A phenylalanine on a strand of the target lay at the centre of the site, in contact with successive turns of the first helix of a 73-residue minibinder. The target was the CxC2-like cysteine cluster KDZ transposase-associated domain-containing protein of Sphaerobolus stellatus. All structures and effects on binding described here were computed, not measured in a laboratory.

Target sequence: MYEQEVPLEELQCCIRCDSTAACFDCMDCDLPGLYCRECLLHSHRFLPCHHVRKWTGEMFTSTTLVALGLVFTMGHNGDPCPHIYSDGGPQEMIFVDTNGIHEVKVGWCWCAKARSPTLQLFASHYFPASMLRPRNAFKFRVLKYFQMLNNVARTTPWDFVDTMTRLTNIINPRSLPVSRV

Starting binder sequence: NEELEFKILLNVYFILIDVFEKNKGKSKEEILDEMMKAIEEYFVEKGISKELYESMKEYLREMAEIYIEENMQ

In silico complex, binder last:
């Protein structure tokens, strides 16, 4: 049986704005249909951990929200921080969620009262893998899921920590030092 | 030593959870003090250098403050 999905003709208009430029499918949204690029990005400005694909007219091809221009911004209701400094541009990261692994660009808040960038992630329920310029972050529900699995498998909390450490190394086997040496 | 740092951060996160649950009803300041005490004891118990502790201490304090702020009623 052919496994590749084909959009229905009536679904080629954007499900949000009715544009005929709709060609993006979100594999993690519950609502069926295609988005145009702009509506996809707006709908996903707070959902960086969704997998998306592009309909070419013949097949779906792989893409990412970050490749389409998504920046996951800290604070300001999803808008860029007005206090942007030249060396504070968006940071590329890997986010781990229960639905898999996601490439994300993160835009930090640089307001005077803002905590450090990685603590901004922590406050948003993403656990950064290091204190300074981490390459990975884990959504808190991944930590809870692994903790529950370890309890069922009768493993110690230390086994869970070791498992998460190994997962980080598998995702980024060539990790760079974060410190300013 | 990014692997050691991550392991420390994750263990500290679980310490925050445990201390918070055991100290419900206390003030924010009292809970924070208990958390920082438990973190320092963890570093000593695991033989983690004082130099590394000092380099991480303020970050870990802020981590604890955020946890308290988000989990207090």
């Amino acid at each position: 049986m052919y496994e590749q999905e084909v959009p229905l003709e009536e679904l080629q208009c954007c499900i949000r704005c009715d544009s005929t430029a709709a060609c993006f499918d979100c594999m993690d949204c519950d609502l069926p249909g295609l988005y145009c690029r702009e509506c996809l990005l707006h709908s996903h400005r707070f959902l960086p951990c969704h997998h998306v694909r592009k309909w070419t007219g013949e097949m779906f091809t792989s893409t990412t929200l970050v490749a389409l221009g998504l920046v996951f911004t800290m604070g300001h209701n999803g808008d860029p921080c007005p206090h942007i400094y030249s060396d504070g541009g968006p940071q590329e990261m890997i986010f781990v969620d229960t639905n898999g692994i996601h490439e994300v660009k993160v835009g930090w808040c640089w307001c005077a009262k803002a905590r450090s960038p990685t603590l901004q992630l922590f406050a948003s329920h993403y656990f950064p893998a290091s204190m300074l310029r981490p390459r990975n972050a884990f959504k808190f529900r991944v930590l809870k899921y692994f903790q529950m699995l370890n309890n069922v498998a009768r493993t110690t909390p230390w086994d869970f920590v070791d498992t998460m450490t190994r997962l980080t190394n598998i995702i980024n086997p060539r990790s760079l030092p974060v410190s300013r040496v | 030593n990014e692997e050691l740092e991550f392991k420390i951060l994750l263990n500290v996160y679980f310490i925050l959870i445990d201390v918070f649950e055991k100290n419900k009803g206390k003030s924010k300041e009292e809970i924070l003090d208990e958390m920082m005490k438990a973190i320092e004891e963890y570093f000593v118990e695991k033989g983690i250098s004082k130099e590394l502790y000092e380099s991480m201490k303020e970050y870990l304090r802020e981590m604890a403050e955020i946890y308290i702020e988000e989990n207090m009623q």

Binder Phe6, Leu9 and Tyr13 surrounded that residue, Phe127, while helix 3 ran along target residues Arg115 to His125. Throughout, residues numbered above 100 are the target's and the rest are the binder's. Each step was made on, and compared with, the best design so far, termed the reference.

After K7R, predicted binding was essentially unchanged. Lys7, in helix 1, had no stable target contact, and the similarly charged arginine only grazed target Trp158. The starting design remained the reference.

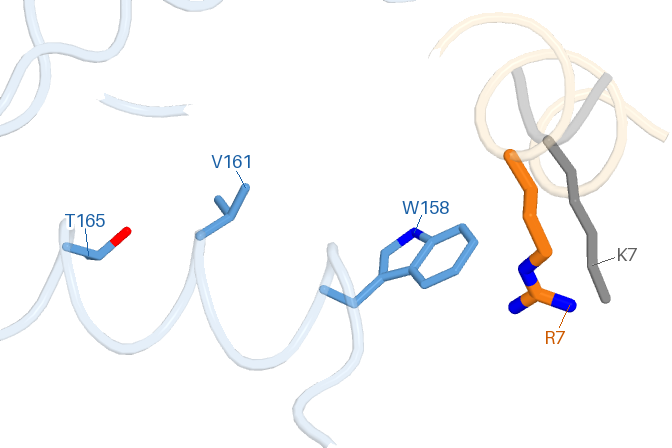
K7R near target Trp158, Val161 and Thr165, with the old side chain gray, the new one orange and target residues blue. Dashes in these pictures mark polar contacts in a single prediction; a bond that most other predictions lack is treated as absent in the text.

L10P and M63F were introduced together, and the computed outcome was a steep decline in binding. Leu10 had rested against target Leu143, and Met63, in helix 3, against Phe122. The variant could not be placed reliably on the target. Proline probably disturbed helix 1, although its effect was not isolated.

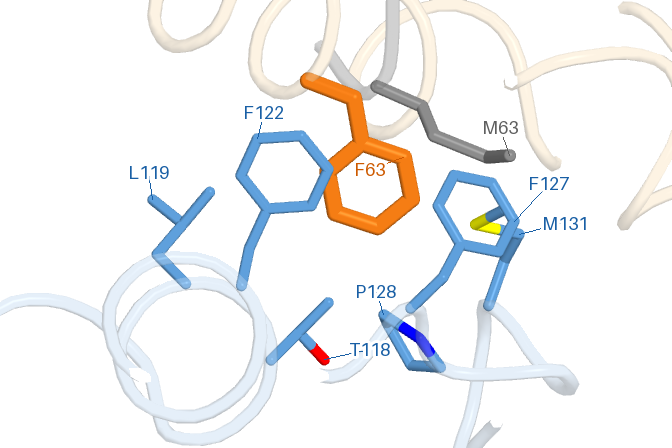
M63F among target Leu119, Phe122, Phe127 and Met131.

As a result of F6N, predicted affinity decreased sharply. The Phe6 ring had nestled among target Phe127, Ala129 and Phe138, and without it no dependable binding mode emerged. A small polar amide presumably could not fill this hydrophobic pocket.

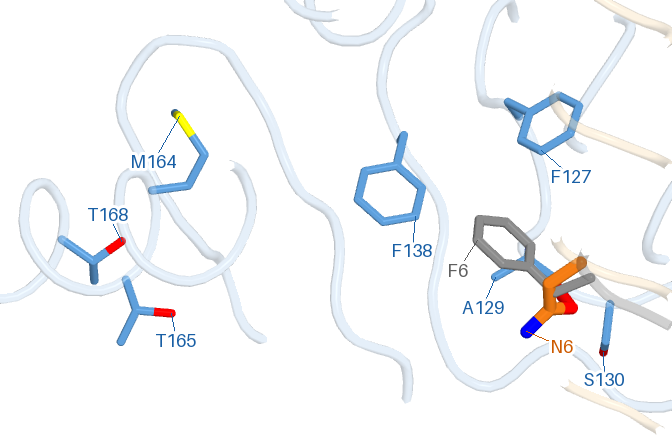
F6N beside target Phe127, Ala129 and Phe138.

The L9Y/M63F variant was set against the reference, and its modelled binding was far inferior. Leu9 had fitted against target Phe127, Ser130 and Met131, and Met63 against Phe122. Either new ring may have crowded the interface, but the complex was too uncertain to show this.

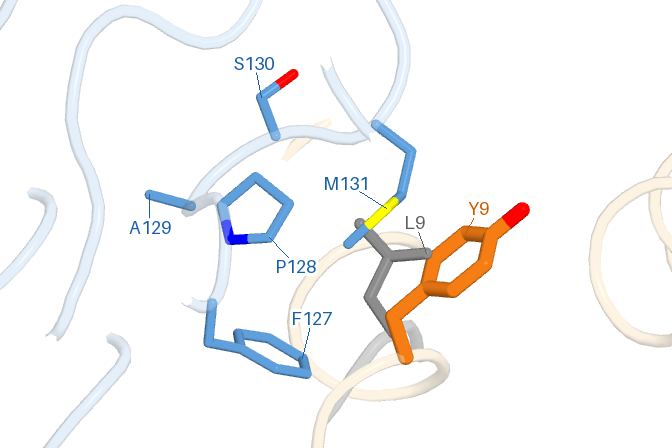
L9Y beside target Phe127, Ser130 and Met131.

For L9F with Y59H, predicted affinity was much lower than for the reference. Tyr59, in helix 3, had hydrogen-bonded to target Thr118 and touched Leu119 and Met131, the last also contacted by Leu9. No trustworthy arrangement was obtained, leaving both added bulk at position 9 and loss of the tyrosine as possible causes.

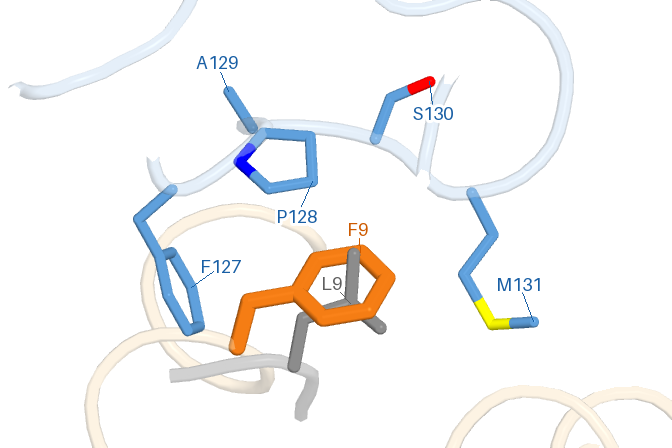
L9F alongside target residues Phe127 to Met131.

The L10Q/F14Y variant was predicted to bind about as well as the reference. Position 10 exchanged target Leu143 for Phe127, and the Tyr14 substitution added a hydrogen bond to the existing Gln147 contact. Binder Glu2 gained a salt bridge to Arg180, while Tyr13 lost Leu143. These changes may have cancelled out, and the pair was not adopted.

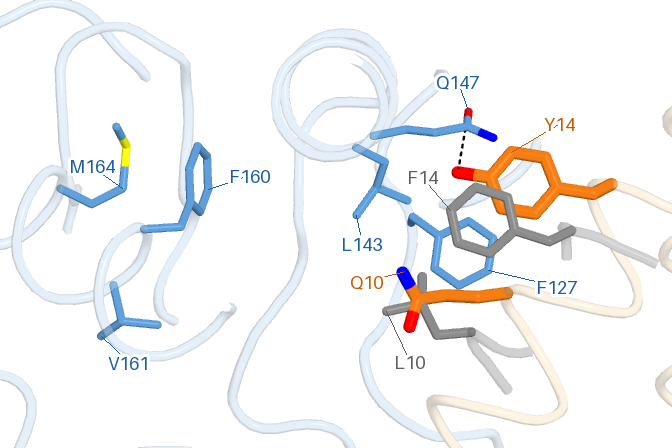
L10Q and F14Y with target Phe127, Leu143 and Gln147.

After Y13F and F14Y, predicted binding improved. Phe13 kept target Phe122, Phe127 and Leu143 and added Phe140, suggesting that this nonpolar patch suited a ring without a hydroxyl. Tyr14 retained Gln147, reached Leu143 and Phe160, and hydrogen-bonded to the Leu143 backbone. Binder Ile17 also met Lys144, while Glu65 lost its salt bridge to Arg115. Neither substitution was tested alone, and both entered the new reference.

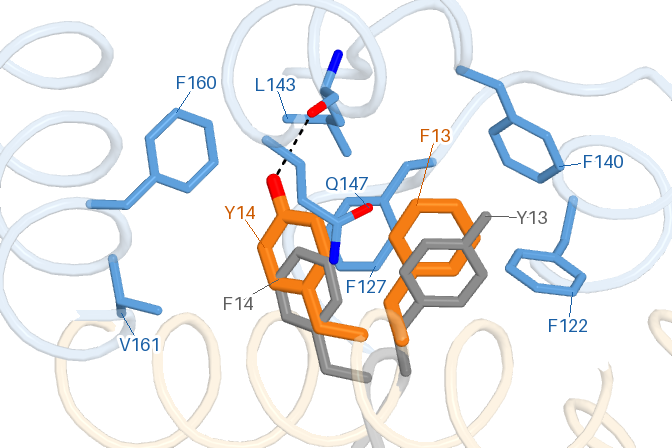
Y13F and F14Y with target Phe122, Phe140, Leu143, Gln147 and Phe160.

E62R and E70N were made in helix 3, with no appreciable change in computed binding. Arg62 kept target Leu119 but gave up the salt bridge to Arg115, which thus appeared dispensable. Asn70 traded a hydrogen bond with His125 for one with the Ala123 backbone. Neither was retained.

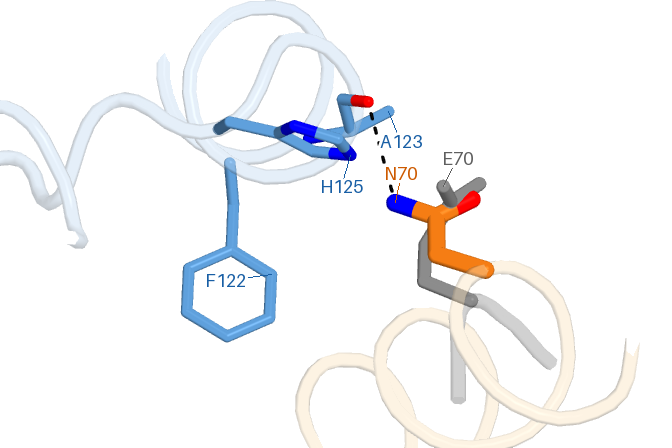
E70N near target Phe122, Ala123 and His125.

With F6A and L10P, expected affinity fell steeply. In the reference, Phe6 contacted target Phe127, Ala129, Phe138 and Thr165, while Leu10 met Phe127, Leu143, Val161 and Met164. Ala6 merely brushed Ala129, and Pro10 Phe127. New contacts from binder Phe13, Met63 and Tyr67 apparently could not offset the lost burial and likely helix strain.

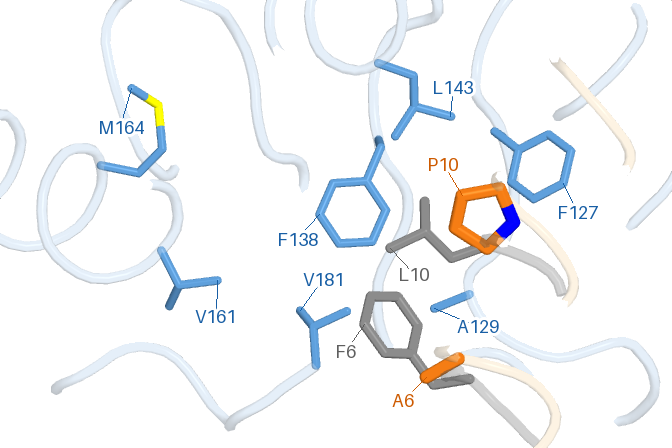
F6A and L10P with target Phe127, Ala129, Phe138 and Leu143.

The E62Q/Y67W variant was compared with the reference, and its predicted binding was superior. Gln62 stayed against target Leu119 without the Arg115 salt bridge. Tyr67 had only skimmed Phe122 and Lys144, whereas the broader indole of Trp67 settled against Phe140. That contact plausibly helped, though the two effects were not separated. Both substitutions were carried forward.

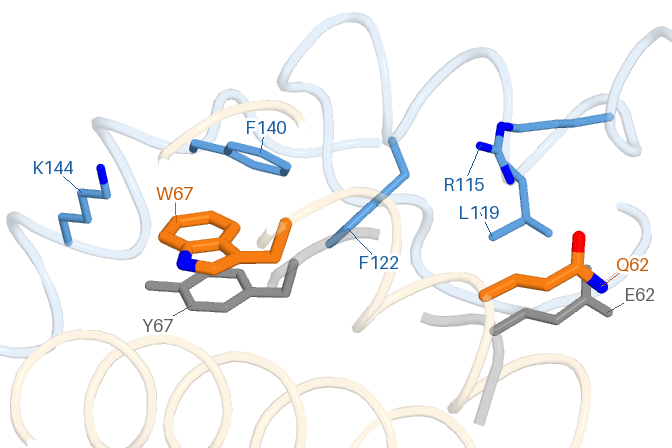
E62Q and Y67W with target Arg115, Leu119, Phe122 and Phe140.

For E70L, computed affinity was higher than for the reference. Glu70 had by then only glancing contact with target Ala123 and His125. Leucine lay firmly against both, and binder Trp67 gained Phe122, suggesting that a nonpolar side chain extended the hydrophobic interface. This variant became the reference.

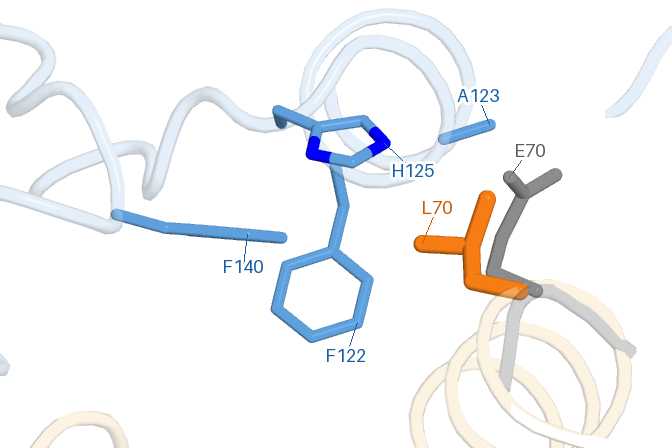
E70L near target Phe122, Ala123 and His125, with the old binder superimposed on the new pose.

The E2G/E3V variant was a weaker predicted binder than the reference. Near the start of helix 1, Glu2 had lightly touched target Pro177, and Glu3 had skirted Thr165 and Ser179 to Val181. Neither replacement held a contact, and the distant Tyr59 hydrogen bond to Thr118 disappeared. Lost charge near Arg180 or a less stable helix may have contributed.

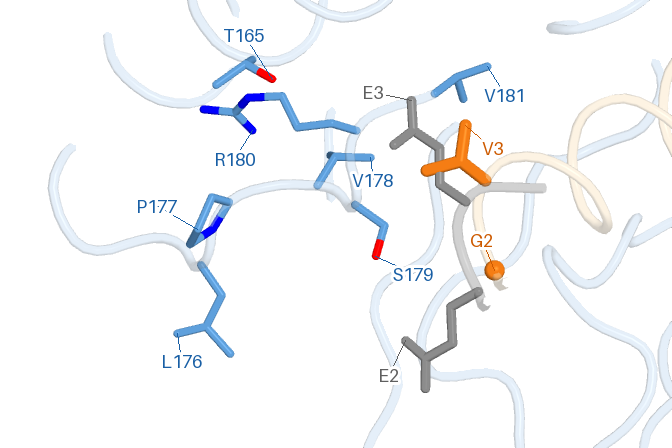
E2G and E3V near target Thr165, Pro177 and Arg180.

After L10Y and E65W, modelled binding was reduced. Tyr10 kept target Leu143 and Val161 and reached Phe160, but lost Phe127 and Met164, perhaps because its ring fitted less well than leucine. Trp65 made no lasting contact where glutamate had grazed Arg115.

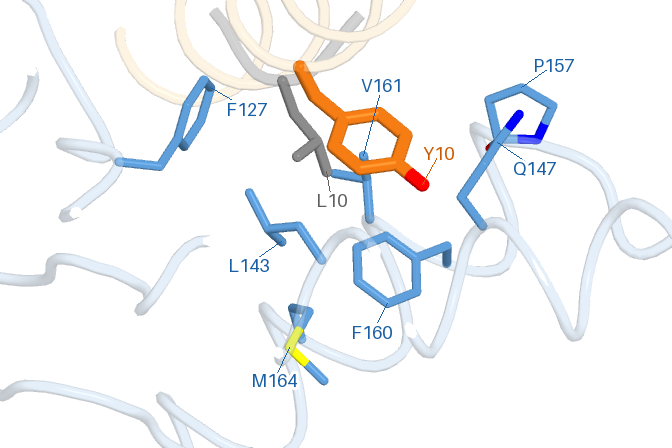
L10Y among target Phe127, Leu143, Phe160, Val161 and Met164.

E3D and F6W were introduced, and the predicted outcome was a large decline in binding. The shorter Asp3 lost the light contacts of glutamate. Trp6 kept target Phe127, Ala129 and Phe138 but exchanged Thr165 for Arg180 and Val181, while binder Leu10 lost Phe127. The indole may have been too large for helix 1 to seat properly.

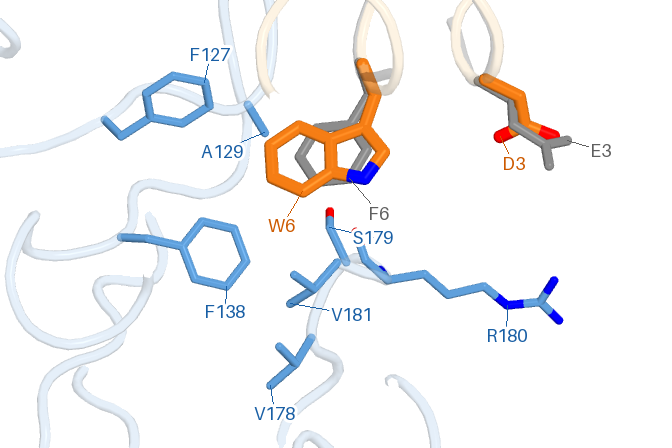
E3D and F6W with target Phe127, Phe138, Arg180 and Val181.

As a result of E5D, computed affinity decreased. Glu5 had lain along target Ser130 and Met131 and hydrogen-bonded to the Met131 backbone. Asp5 sustained none of this, and the binder shifted, with Met63 gaining Phe127 as Leu10 lost it. Because charge was conserved, side-chain reach probably mattered.

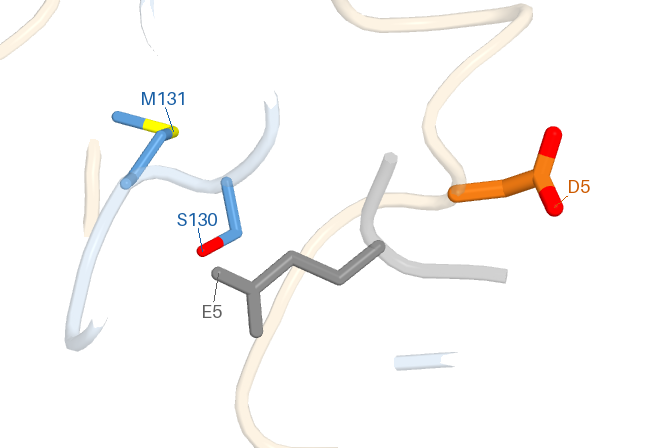
E5D beside target Ser130 and Met131.

The E5W/F6Y variant was set against the reference, and its predicted binding was far poorer. Trp5 touched target Met131 but lacked the backbone hydrogen bond and the Ser130 contact. Tyr6 lost Phe138 and Thr165, possibly because its hydroxyl was ill suited to the pocket. Binder Leu9 also parted from Ser130, and the Glu69 salt bridge to Arg115 broke.

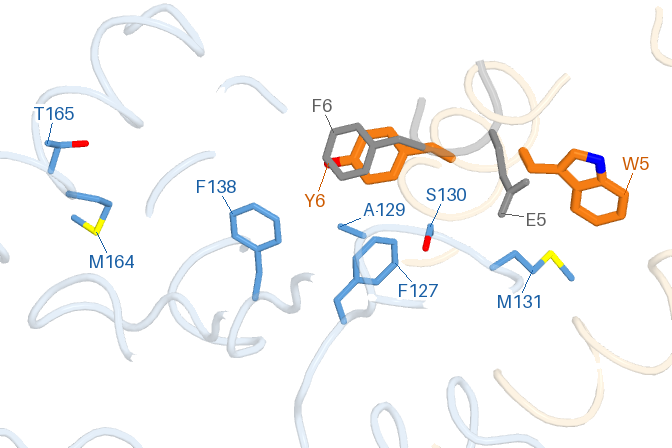
E5W and F6Y with target Phe127, Ser130, Met131 and Phe138.

The best design carried Y13F, F14Y, E62Q, Y67W and E70L. Its interface was modelled with confidence, and its predicted binding far exceeded that of the starting design.

Final binder sequence: NEELEFKILLNVFYILIDVFEKNKGKSKEEILDEMMKAIEEYFVEKGISKELYESMKEYLRQMAEIWIELNMQ

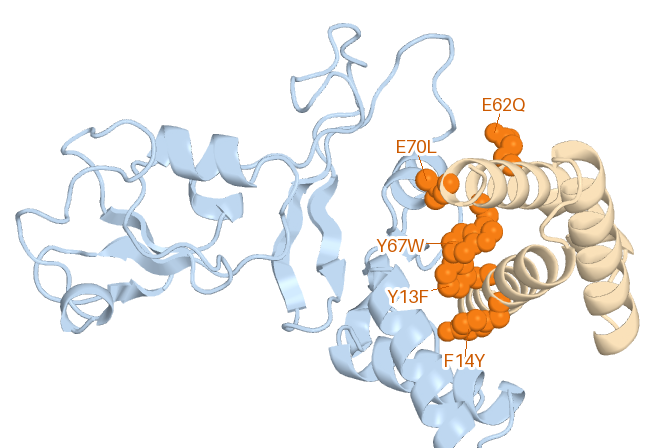
The final complex, with the target pale blue, the binder pale orange and side chains that differ from the start as orange spheres.

Overall, the predictions favored a closely fitted hydrophobic face around target Phe127, formed by binder Phe6, Leu9, Leu10 and Phe13. Around it they favored side chains able to reach hydrogen-bond partners: Glu5 to the Met131 backbone, Tyr14 to the Leu143 backbone and Tyr59 to Thr118. On helix 3, nonpolar Met63, Ile66, Trp67 and Leu70 covered the target surface around Phe122, Ala123 and Phe140, whereas position 62 needed no negative charge. The clearest changes to avoid were a small polar residue at position 6 and a shorter acid at position 5. Paired substitutions, which left individual blame uncertain, also argued against alanine or larger rings at position 6, aromatics at 9 and 63, proline or tyrosine at 10, histidine at 59, and removal of the N-terminal glutamates.